User: The target is TrbB, a thiol-disulfide isomerase of the type-F conjugative transfer system in Enterobacterales: MLTHLLTLLLLLVPSVAEAGTLDDIARLEKKKEEMPPSPPAEPAPVWFRLADGRPVNISHWQIVHFLRSDCVHCHRFNPVLKSVAQQTGLNVFVFSFDGMGDAIFPKVVPVSESVVKDFFAELPRATPTDFLINTRTLVTIPLSQGDISEEALKQRLMETFALAVELGVQ

The starting design is a 71-residue minibinder: QSEEDEFDYEEFKEEFLYHKEKFKSPESTTLYILFVQIEQEAEDDPELLNRLMRQLYQAYQELIEELEEEQ

Here is the predicted structure of the unmutated complex.
Amino acid sequence: MLTHLLTLLLLLVPSVAEAGTLDDIARLEKKKEEMPPSPPAEPAPVWFRLADGRPVNISHWQIVHFLRSDCVHCHRFNPVLKSVAQQTGLNVFVFSFDGMGDAIFPKVVPVSESVVKDFFAELPRATPTDFLINTRTLVTIPLSQGDISEEALKQRLMETFALAVELGVQ
Amino acid sequence: QSEEDEFDYEEFKEEFLYHKEKFKSPESTTLYILFVQIEQEAEDDPELLNRLMRQLYQAYQELIEELEEEQ
Repeated sequence: MLTHLLTLLLLLVPSVAEAGTLDDIARLEKKKEEMPPSPPAEPAPVWFRLADGRPVNISHWQIVHFLRSDCVHCHRFNPVLKSVAQQTGLNVFVFSFDGMGDAIFPKVVPVSESVVKDFFAELPRATPTDFLINTRTLVTIPLSQGDISEEALKQRLMETFALAVELGVQ
Repeated sequence: QSEEDEFDYEEFKEEFLYHKEKFKSPESTTLYILFVQIEQEAEDDPELLNRLMRQLYQAYQELIEELEEEQ
């Protein structure tokens, strides 16, 4: 009896939550590829394990990656970033300073001066540079700059998500 | 007939990009990233495009109101 009422309530719940709205946008790319019966009204959790074993739901986080197509450090880092993104389930959005991508990230958006002023106000304008953005809280956190190792990138992610949890911005 | 009731995507795009240049903040760039993602993934589905852009417009209006209150 109660279980059937809960099911009916889920079907009747309006899908107008503000955070859920932005997360529906972030999931748009997957609709073309999947055979979904019905996507949930809110995003499914994406679990990331911290160094101490605590799970963190990172479904609201994306990586924003800045590259140039002729950047040697980018050519070394791009496979590392793609591998980590695939292992973690983080989406990668790519800006390009020269408007061109590479084999690892062929789909890019040309960077604008407005974007540079917003993200690089306190950082050298260098490539590769990576940020985490949160689509629920609109928080931006610098992740890394330069061609770091896969192990270093994973360590930065653990540190950054642990900090985000302690600050309540996840 | 290209109007979707009362929402005009092209008019919203012009307004959004104008205010993006006016309000310099990392939050405004996050909303710009979402705008680009919608254009890239919903370009073949005008009904979905307009629905998601209306939702983005709401989030944008809330951000602008917050930034103006901080002034």

Where do they meet?

Advisor: The binder's second helix lays Ile33 against a hydrophobic patch formed by the target's Val64, Phe93, Phe95 and Ile133. Nearby, binder Lys20, Ser25, Ser28 and Thr29 make polar contacts with target Asp118, while binder Leu34 and Ile38 meet the target helix around Ile25. All structures and binding outcomes here come from computer prediction, not measurement.

User: Does Leu34Thr reduce binding to the target?

Advisor: Yes, predicted binding falls. Leucine rests on target Leu22 and Ile25, whereas threonine finds no lasting partner, probably being too short and polar. The binder shifts, and its Ile38, Glu41 and Gln55 also lose contacts.

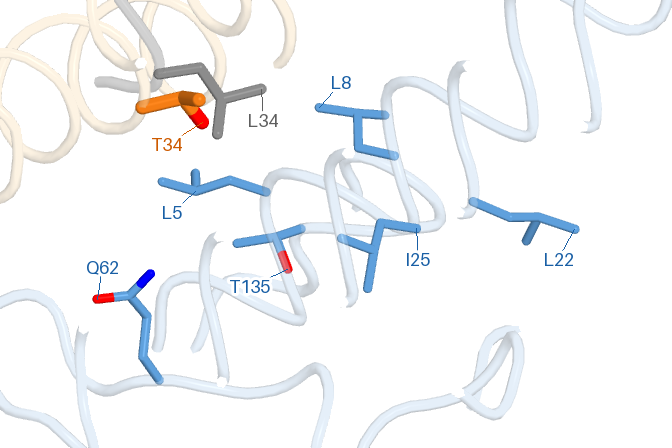
Leu34Thr near target Leu22 and Ile25, with the old side chain gray, the new one orange and target residues blue. Only one of the repeated predictions is pictured each time, with dashes for its possible hydrogen bonds; the text counts only contacts that most of the models share.

User: I only have budget for mutants that improve binding. Does Glu27Tyr qualify?

Advisor: It doesn't; predicted binding drops sharply. Glutamate lies against target Leu138, but the tyrosine mutant cannot be placed reliably, so there are no new contacts to explain the drop.

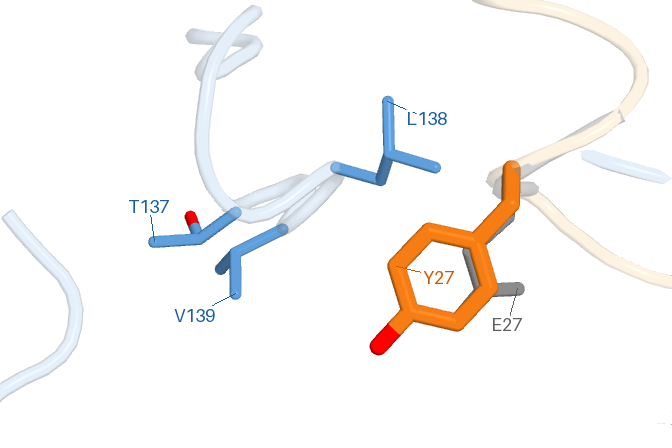
Glu27Tyr overlaid on the earlier pose, beside target Thr137, Leu138 and Val139.

User: Is a mutant with Leu31Lys, Ile33Lys and Glu41Ser expected to keep, gain or lose binding?

Advisor: It is likely to lose a great deal, and its position on the target is uncertain. Originally, Leu31 grazes target Leu138, Ile33 fills the hydrophobic patch and Glu41 forms a salt bridge with target Lys107. Burying a charge at 33 is a plausible culprit, but the mutations' effects cannot be separated.

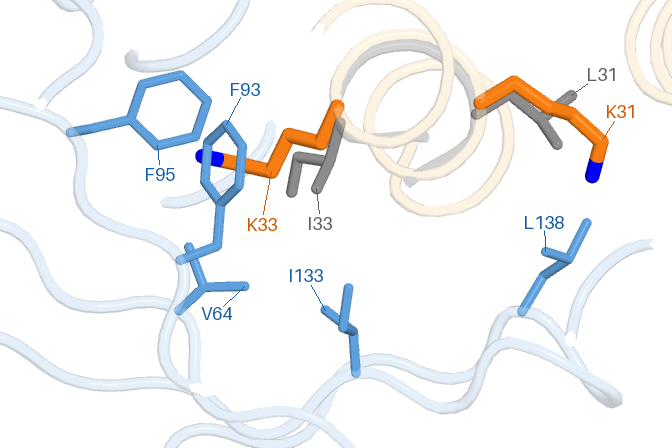
Ile33Lys and Leu31Lys overlaid on the earlier pose, with target Val64, Phe93, Phe95, Ile133 and Leu138.

User: Classify the effect of Glu62Gln on affinity: enhancing, neutral or detrimental?

Advisor: Neutral, as modelled. In the third helix, Glu62 sits near the like charge of target Glu18; glutamine removes that pairing and makes no stable contact. The repulsion apparently costs little, and the mutation is not kept.

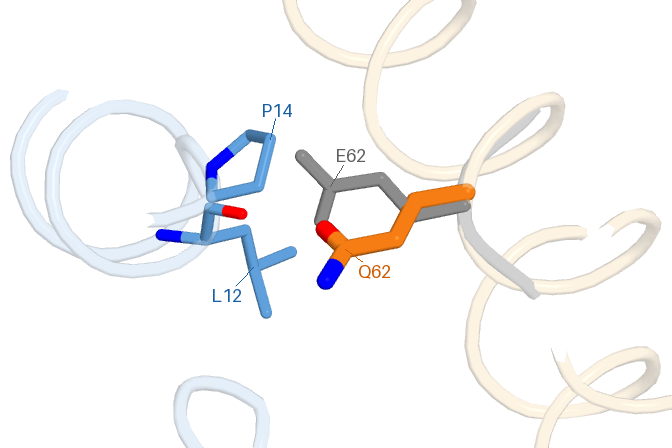
Glu62Gln near target Leu12 and Pro14, with the old binder overlaid on the new pose.

User: Does Leu48Gln weaken binding?

Advisor: No, predicted binding holds. Neither residue at this third-helix position steadily touches the target. The pose moves, with binder Leu31 gaining target Leu138 and binder Leu34 trading target Ile25 for Thr135, but to no net benefit. The starting design remains the current lead.

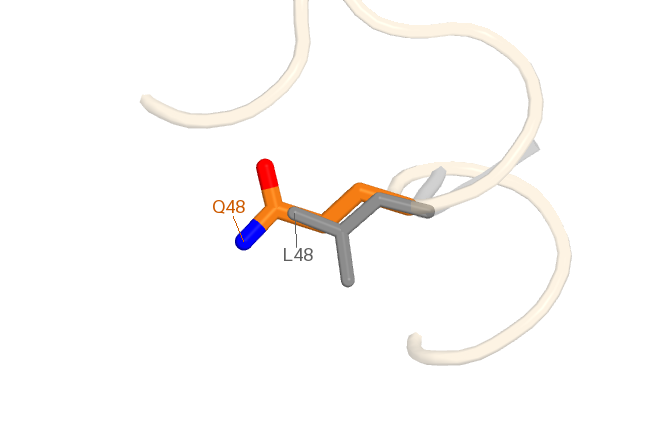
Leu48Gln, with the old binder overlaid on the new pose and no target residue close enough to draw.

User: Would Glu27Lys earn a place in my budget?

Advisor: It would; predicted binding goes up, and this mutant becomes the current lead. Lysine lies against target Leu138 as glutamate does, presumably through its aliphatic stem. Binder Thr30 gains target Ile133 as the pose shifts, but the other contact changes resemble those of the neutral Leu48Gln. No new salt bridge appears, so why the charge reversal helps is unclear.

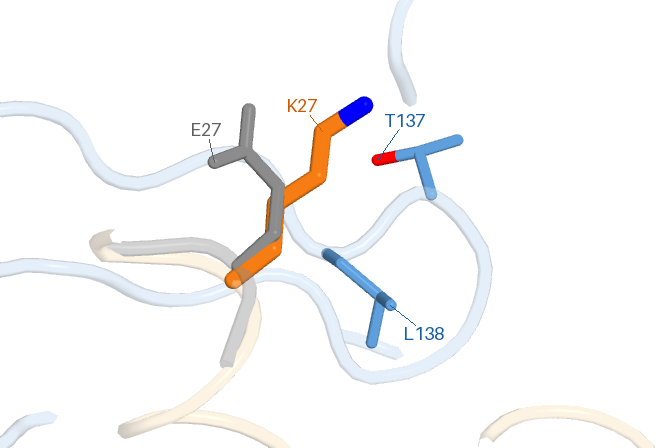
Glu27Lys beside target Thr137 and Leu138.

User: Should Pro26Ala keep, gain or lose binding?

Advisor: It is likely to lose binding. Both residues only brush target Asp118, Phe119 and Thr140, yet the pose shifts and binder Ser28 loses its hydrogen bond to Asp118. Proline's rigid ring may set up the start of the second helix for that bond.

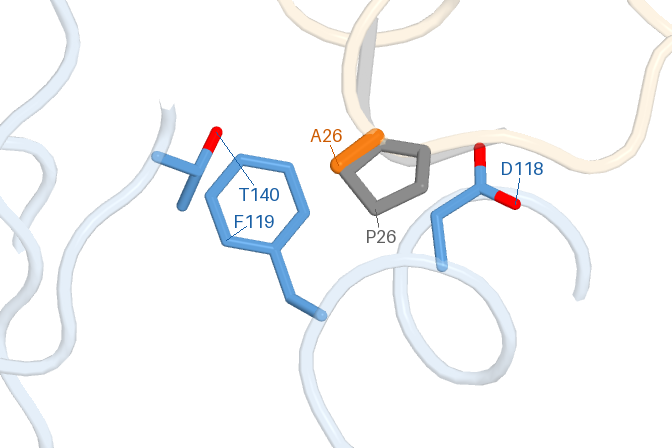
Pro26Ala with target Asp118, Phe119 and Thr140.

User: Is Gln37His enhancing, neutral or detrimental?

Advisor: Detrimental, by prediction. Histidine preserves glutamine's hydrogen bond to target Gln62 and its packing on Phe93, but the binder moves. Although its Thr30 and Ile33 gain contacts, its Lys20 lets go of target Ser114 and Asp118, and its Ser25 backbone releases Asp118. Accommodating the ring may come at the expense of these distant bonds.

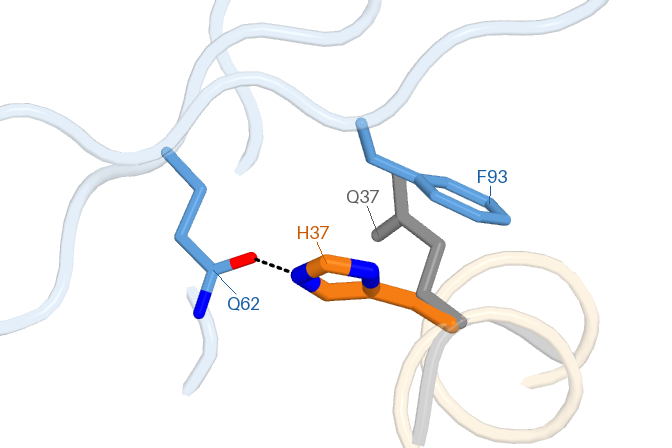
Gln37His with target Gln62 and Phe93, the old binder overlaid on the new pose.

User: Does Pro26Gly reduce binding?

Advisor: Yes, the predicted loss is large. Of proline's light contacts, glycine retains only target Asp118, and both Ser25 and Ser28 of the binder lose their hydrogen bonds to it. Glycine is more flexible than alanine and fares worse, which supports a need for rigidity here.

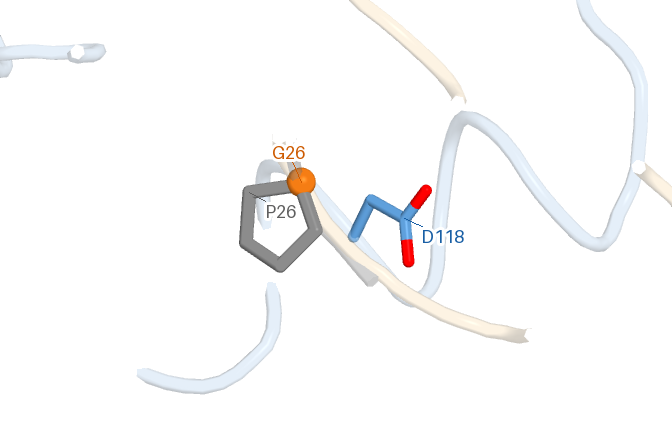
Pro26Gly near target Asp118, with the old binder overlaid on the new pose.

User: If I pay only for improvements, does Ala59Arg qualify?

Advisor: It qualifies; computed binding rises, and Arg59 joins Lys27 in the current lead. Alanine has no steady partner, whereas arginine reaches from the third helix to hydrogen-bond with the backbone of target Thr135 and Arg136. Its length and hydrogen-bond donors seem well suited to that loop. In the shifted pose, binder Ile38 also meets target Leu22, and binder Glu41 pairs with target Lys107.

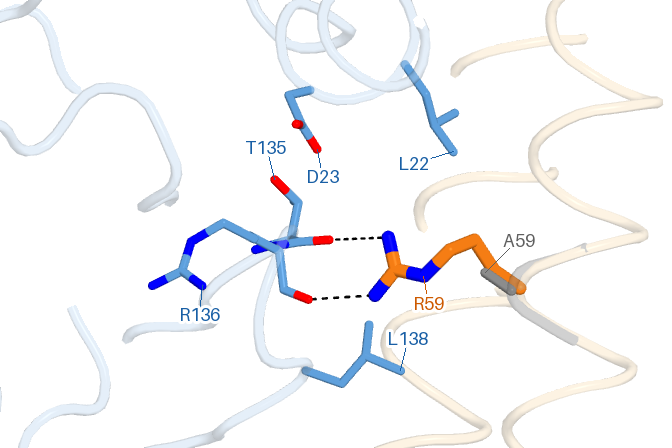
Ala59Arg with target Leu22, Thr135, Arg136 and Leu138, the old binder overlaid on the new pose.

User: What is expected of Lys24Gly, Thr29Ser and Thr30Val together: kept, gained or lost binding?

Advisor: A gain is likely, and the current lead takes on all three. Gly24, in the loop, skims target Ser114 as well as Asp118. Ser29 keeps threonine's hydrogen bond to Asp118 but gives up target Val115. Val30 occupies threonine's place on target Ile133 and Leu138, where a methyl plausibly fits better than a hydroxyl. Binder Lys20 adds a backbone hydrogen bond to Ser114, and binder Ile33 reaches target Phe119. No single mutation can be credited.

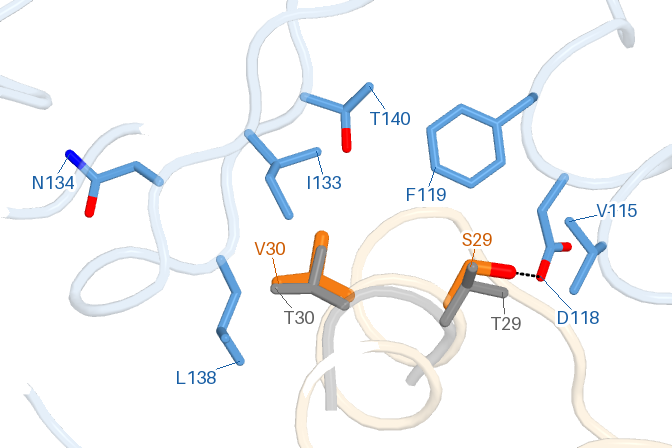
Thr29Ser and Thr30Val with target Val115, Asp118, Phe119, Ile133 and Leu138.

User: How would you classify Gly24Lys, Leu34Phe and Arg59His combined?

Advisor: Strongly detrimental, as modelled. Lys24 brushes target Lys117 in place of Ser114, and binder Lys20 loses its backbone bond to Ser114. Phe34 adds target Leu22, Ile25 and Ile133 to leucine's contact with Thr135. His59 rests on target Leu22, without arginine's bonds to the loop. The lost hydrogen bonds may outweigh the extra packing, though the blame cannot be apportioned.

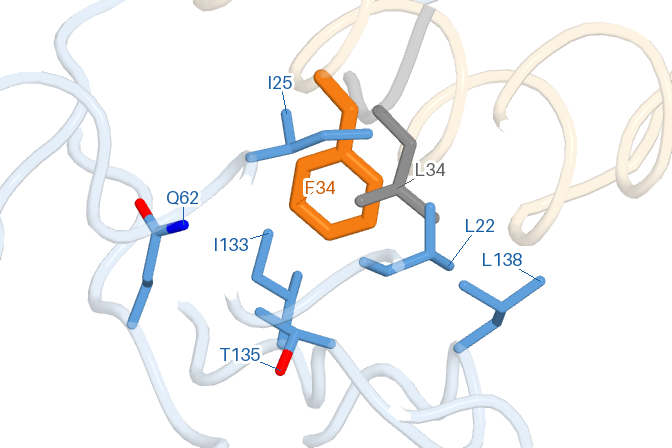
Leu34Phe among target Leu22, Ile25, Ile133 and Thr135.

User: Does Ile33Ala lower binding?

Advisor: Yes, it is predicted to. Isoleucine spans target Val64, Phe93, Phe95, Phe119 and Ile133, while alanine reaches only Phe93, probably leaving the patch underfilled. Binder Gln37, Ile38 and Glu41 lose contacts too.

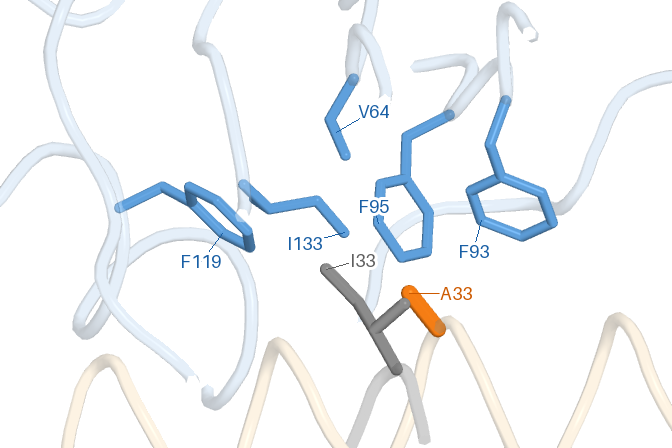
Ile33Ala against target Val64, Phe93, Phe95, Phe119 and Ile133.

User: Does a mutant with Leu31Asn, Ile38Trp and Leu56Ile make the cut for my budget?

Advisor: It doesn't; predicted binding falls steeply. Asn31 still touches target Leu138, but Trp38 loses isoleucine's hold on target Leu22 and Ile25, and Ile56 loses leucine's on Leu22. The pose shifts as well. Side-chain shape may matter along this target helix, though none of these mutations is tested alone.

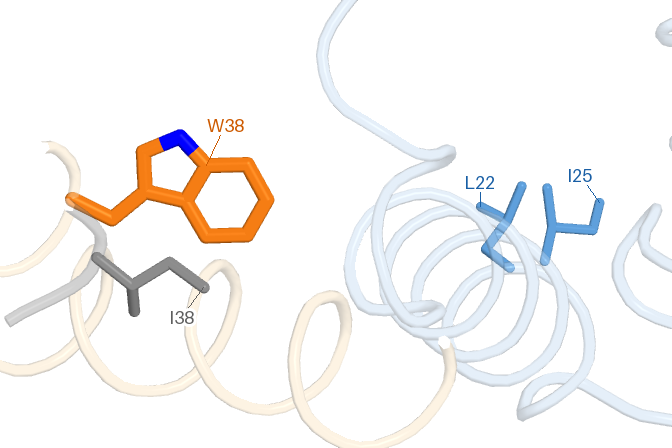
Ile38Trp near target Leu22 and Ile25.

User: Would Asn50Asp keep, gain or lose binding?

Advisor: It is likely to keep it. Neither residue at this third-helix position has a steady target contact, so the added charge probably goes unfelt. The current lead retains Asn50.

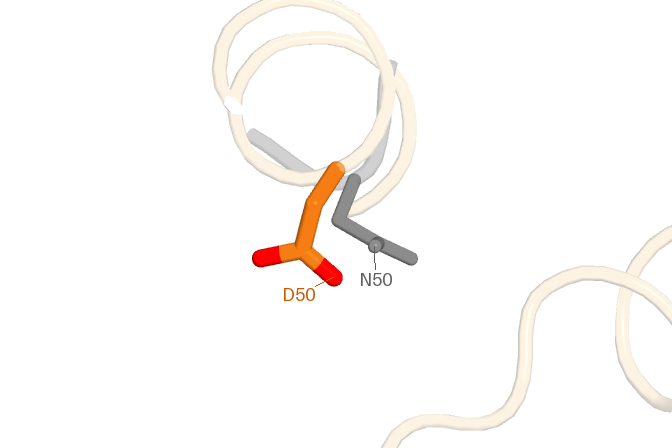
Asn50Asp, with no target residue close enough to draw.

User: Is Leu34Phe on its own enhancing, neutral or detrimental?

Advisor: Detrimental in the prediction, so Leu34 stays. Phenylalanine keeps target Thr135 and adds Leu138, but binder Ile38 loses target Leu22, and binder Glu41 loses a backbone hydrogen bond to target Lys32. The ring may crowd its neighbours. With threonine also unfavorable, this position appears to suit a medium-sized hydrophobic residue.

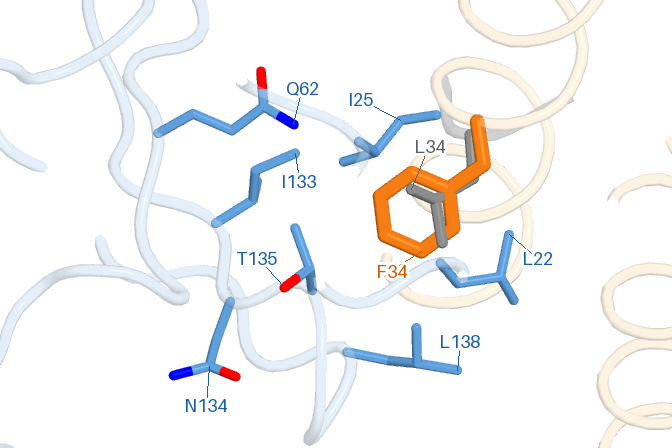
Leu34Phe with target Leu22, Ile25, Thr135 and Leu138.

User: Which design comes out best overall?

Advisor: The one carrying Lys24Gly, Glu27Lys, Thr29Ser, Thr30Val and Ala59Arg. It has a confidently modelled interface and is predicted to bind far better than the starting design.

Its sequence is: QSEEDEFDYEEFKEEFLYHKEKFGSPKSSVLYILFVQIEQEAEDDPELLNRLMRQLYQRYQELIEELEEEQ

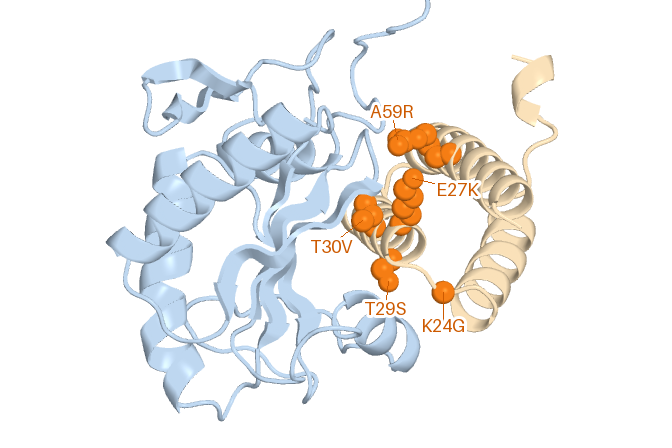
The final complex, with the target pale blue, the binder pale orange and side chains that differ from the start as orange spheres.

User: What does this target want from a binder?

Advisor: The predictions favor a hydrophobic core along the binder's second helix: Ile33 filling the patch around target Phe93 and Phe95, flanked by Tyr32 and Val36, with Val30 on target Ile133 and Leu138, and leucine at 34. Binder Ile38, Leu52 and Leu56 cover the region around target Leu22.

Around that core, they favor polar anchors. Binder Lys20, Ser28, Ser29 and the Ser25 backbone engage target Asp118, apparently helped by a rigid Pro26. Binder Gln37 bonds to target Gln62, and a long donor, Arg59, reaches the backbone of target Thr135 and Arg136. Lysine is preferred at 27, for reasons that remain unclear.

They argue against shrinking Ile33, loosening Pro26, putting threonine at 34, or introducing the rings tried at 27, 34 and 37. A charge at 33 and tryptophan at 38 are suspect, though seen only in combinations. The mutations at 48, 50 and 62 make little difference to predicted binding.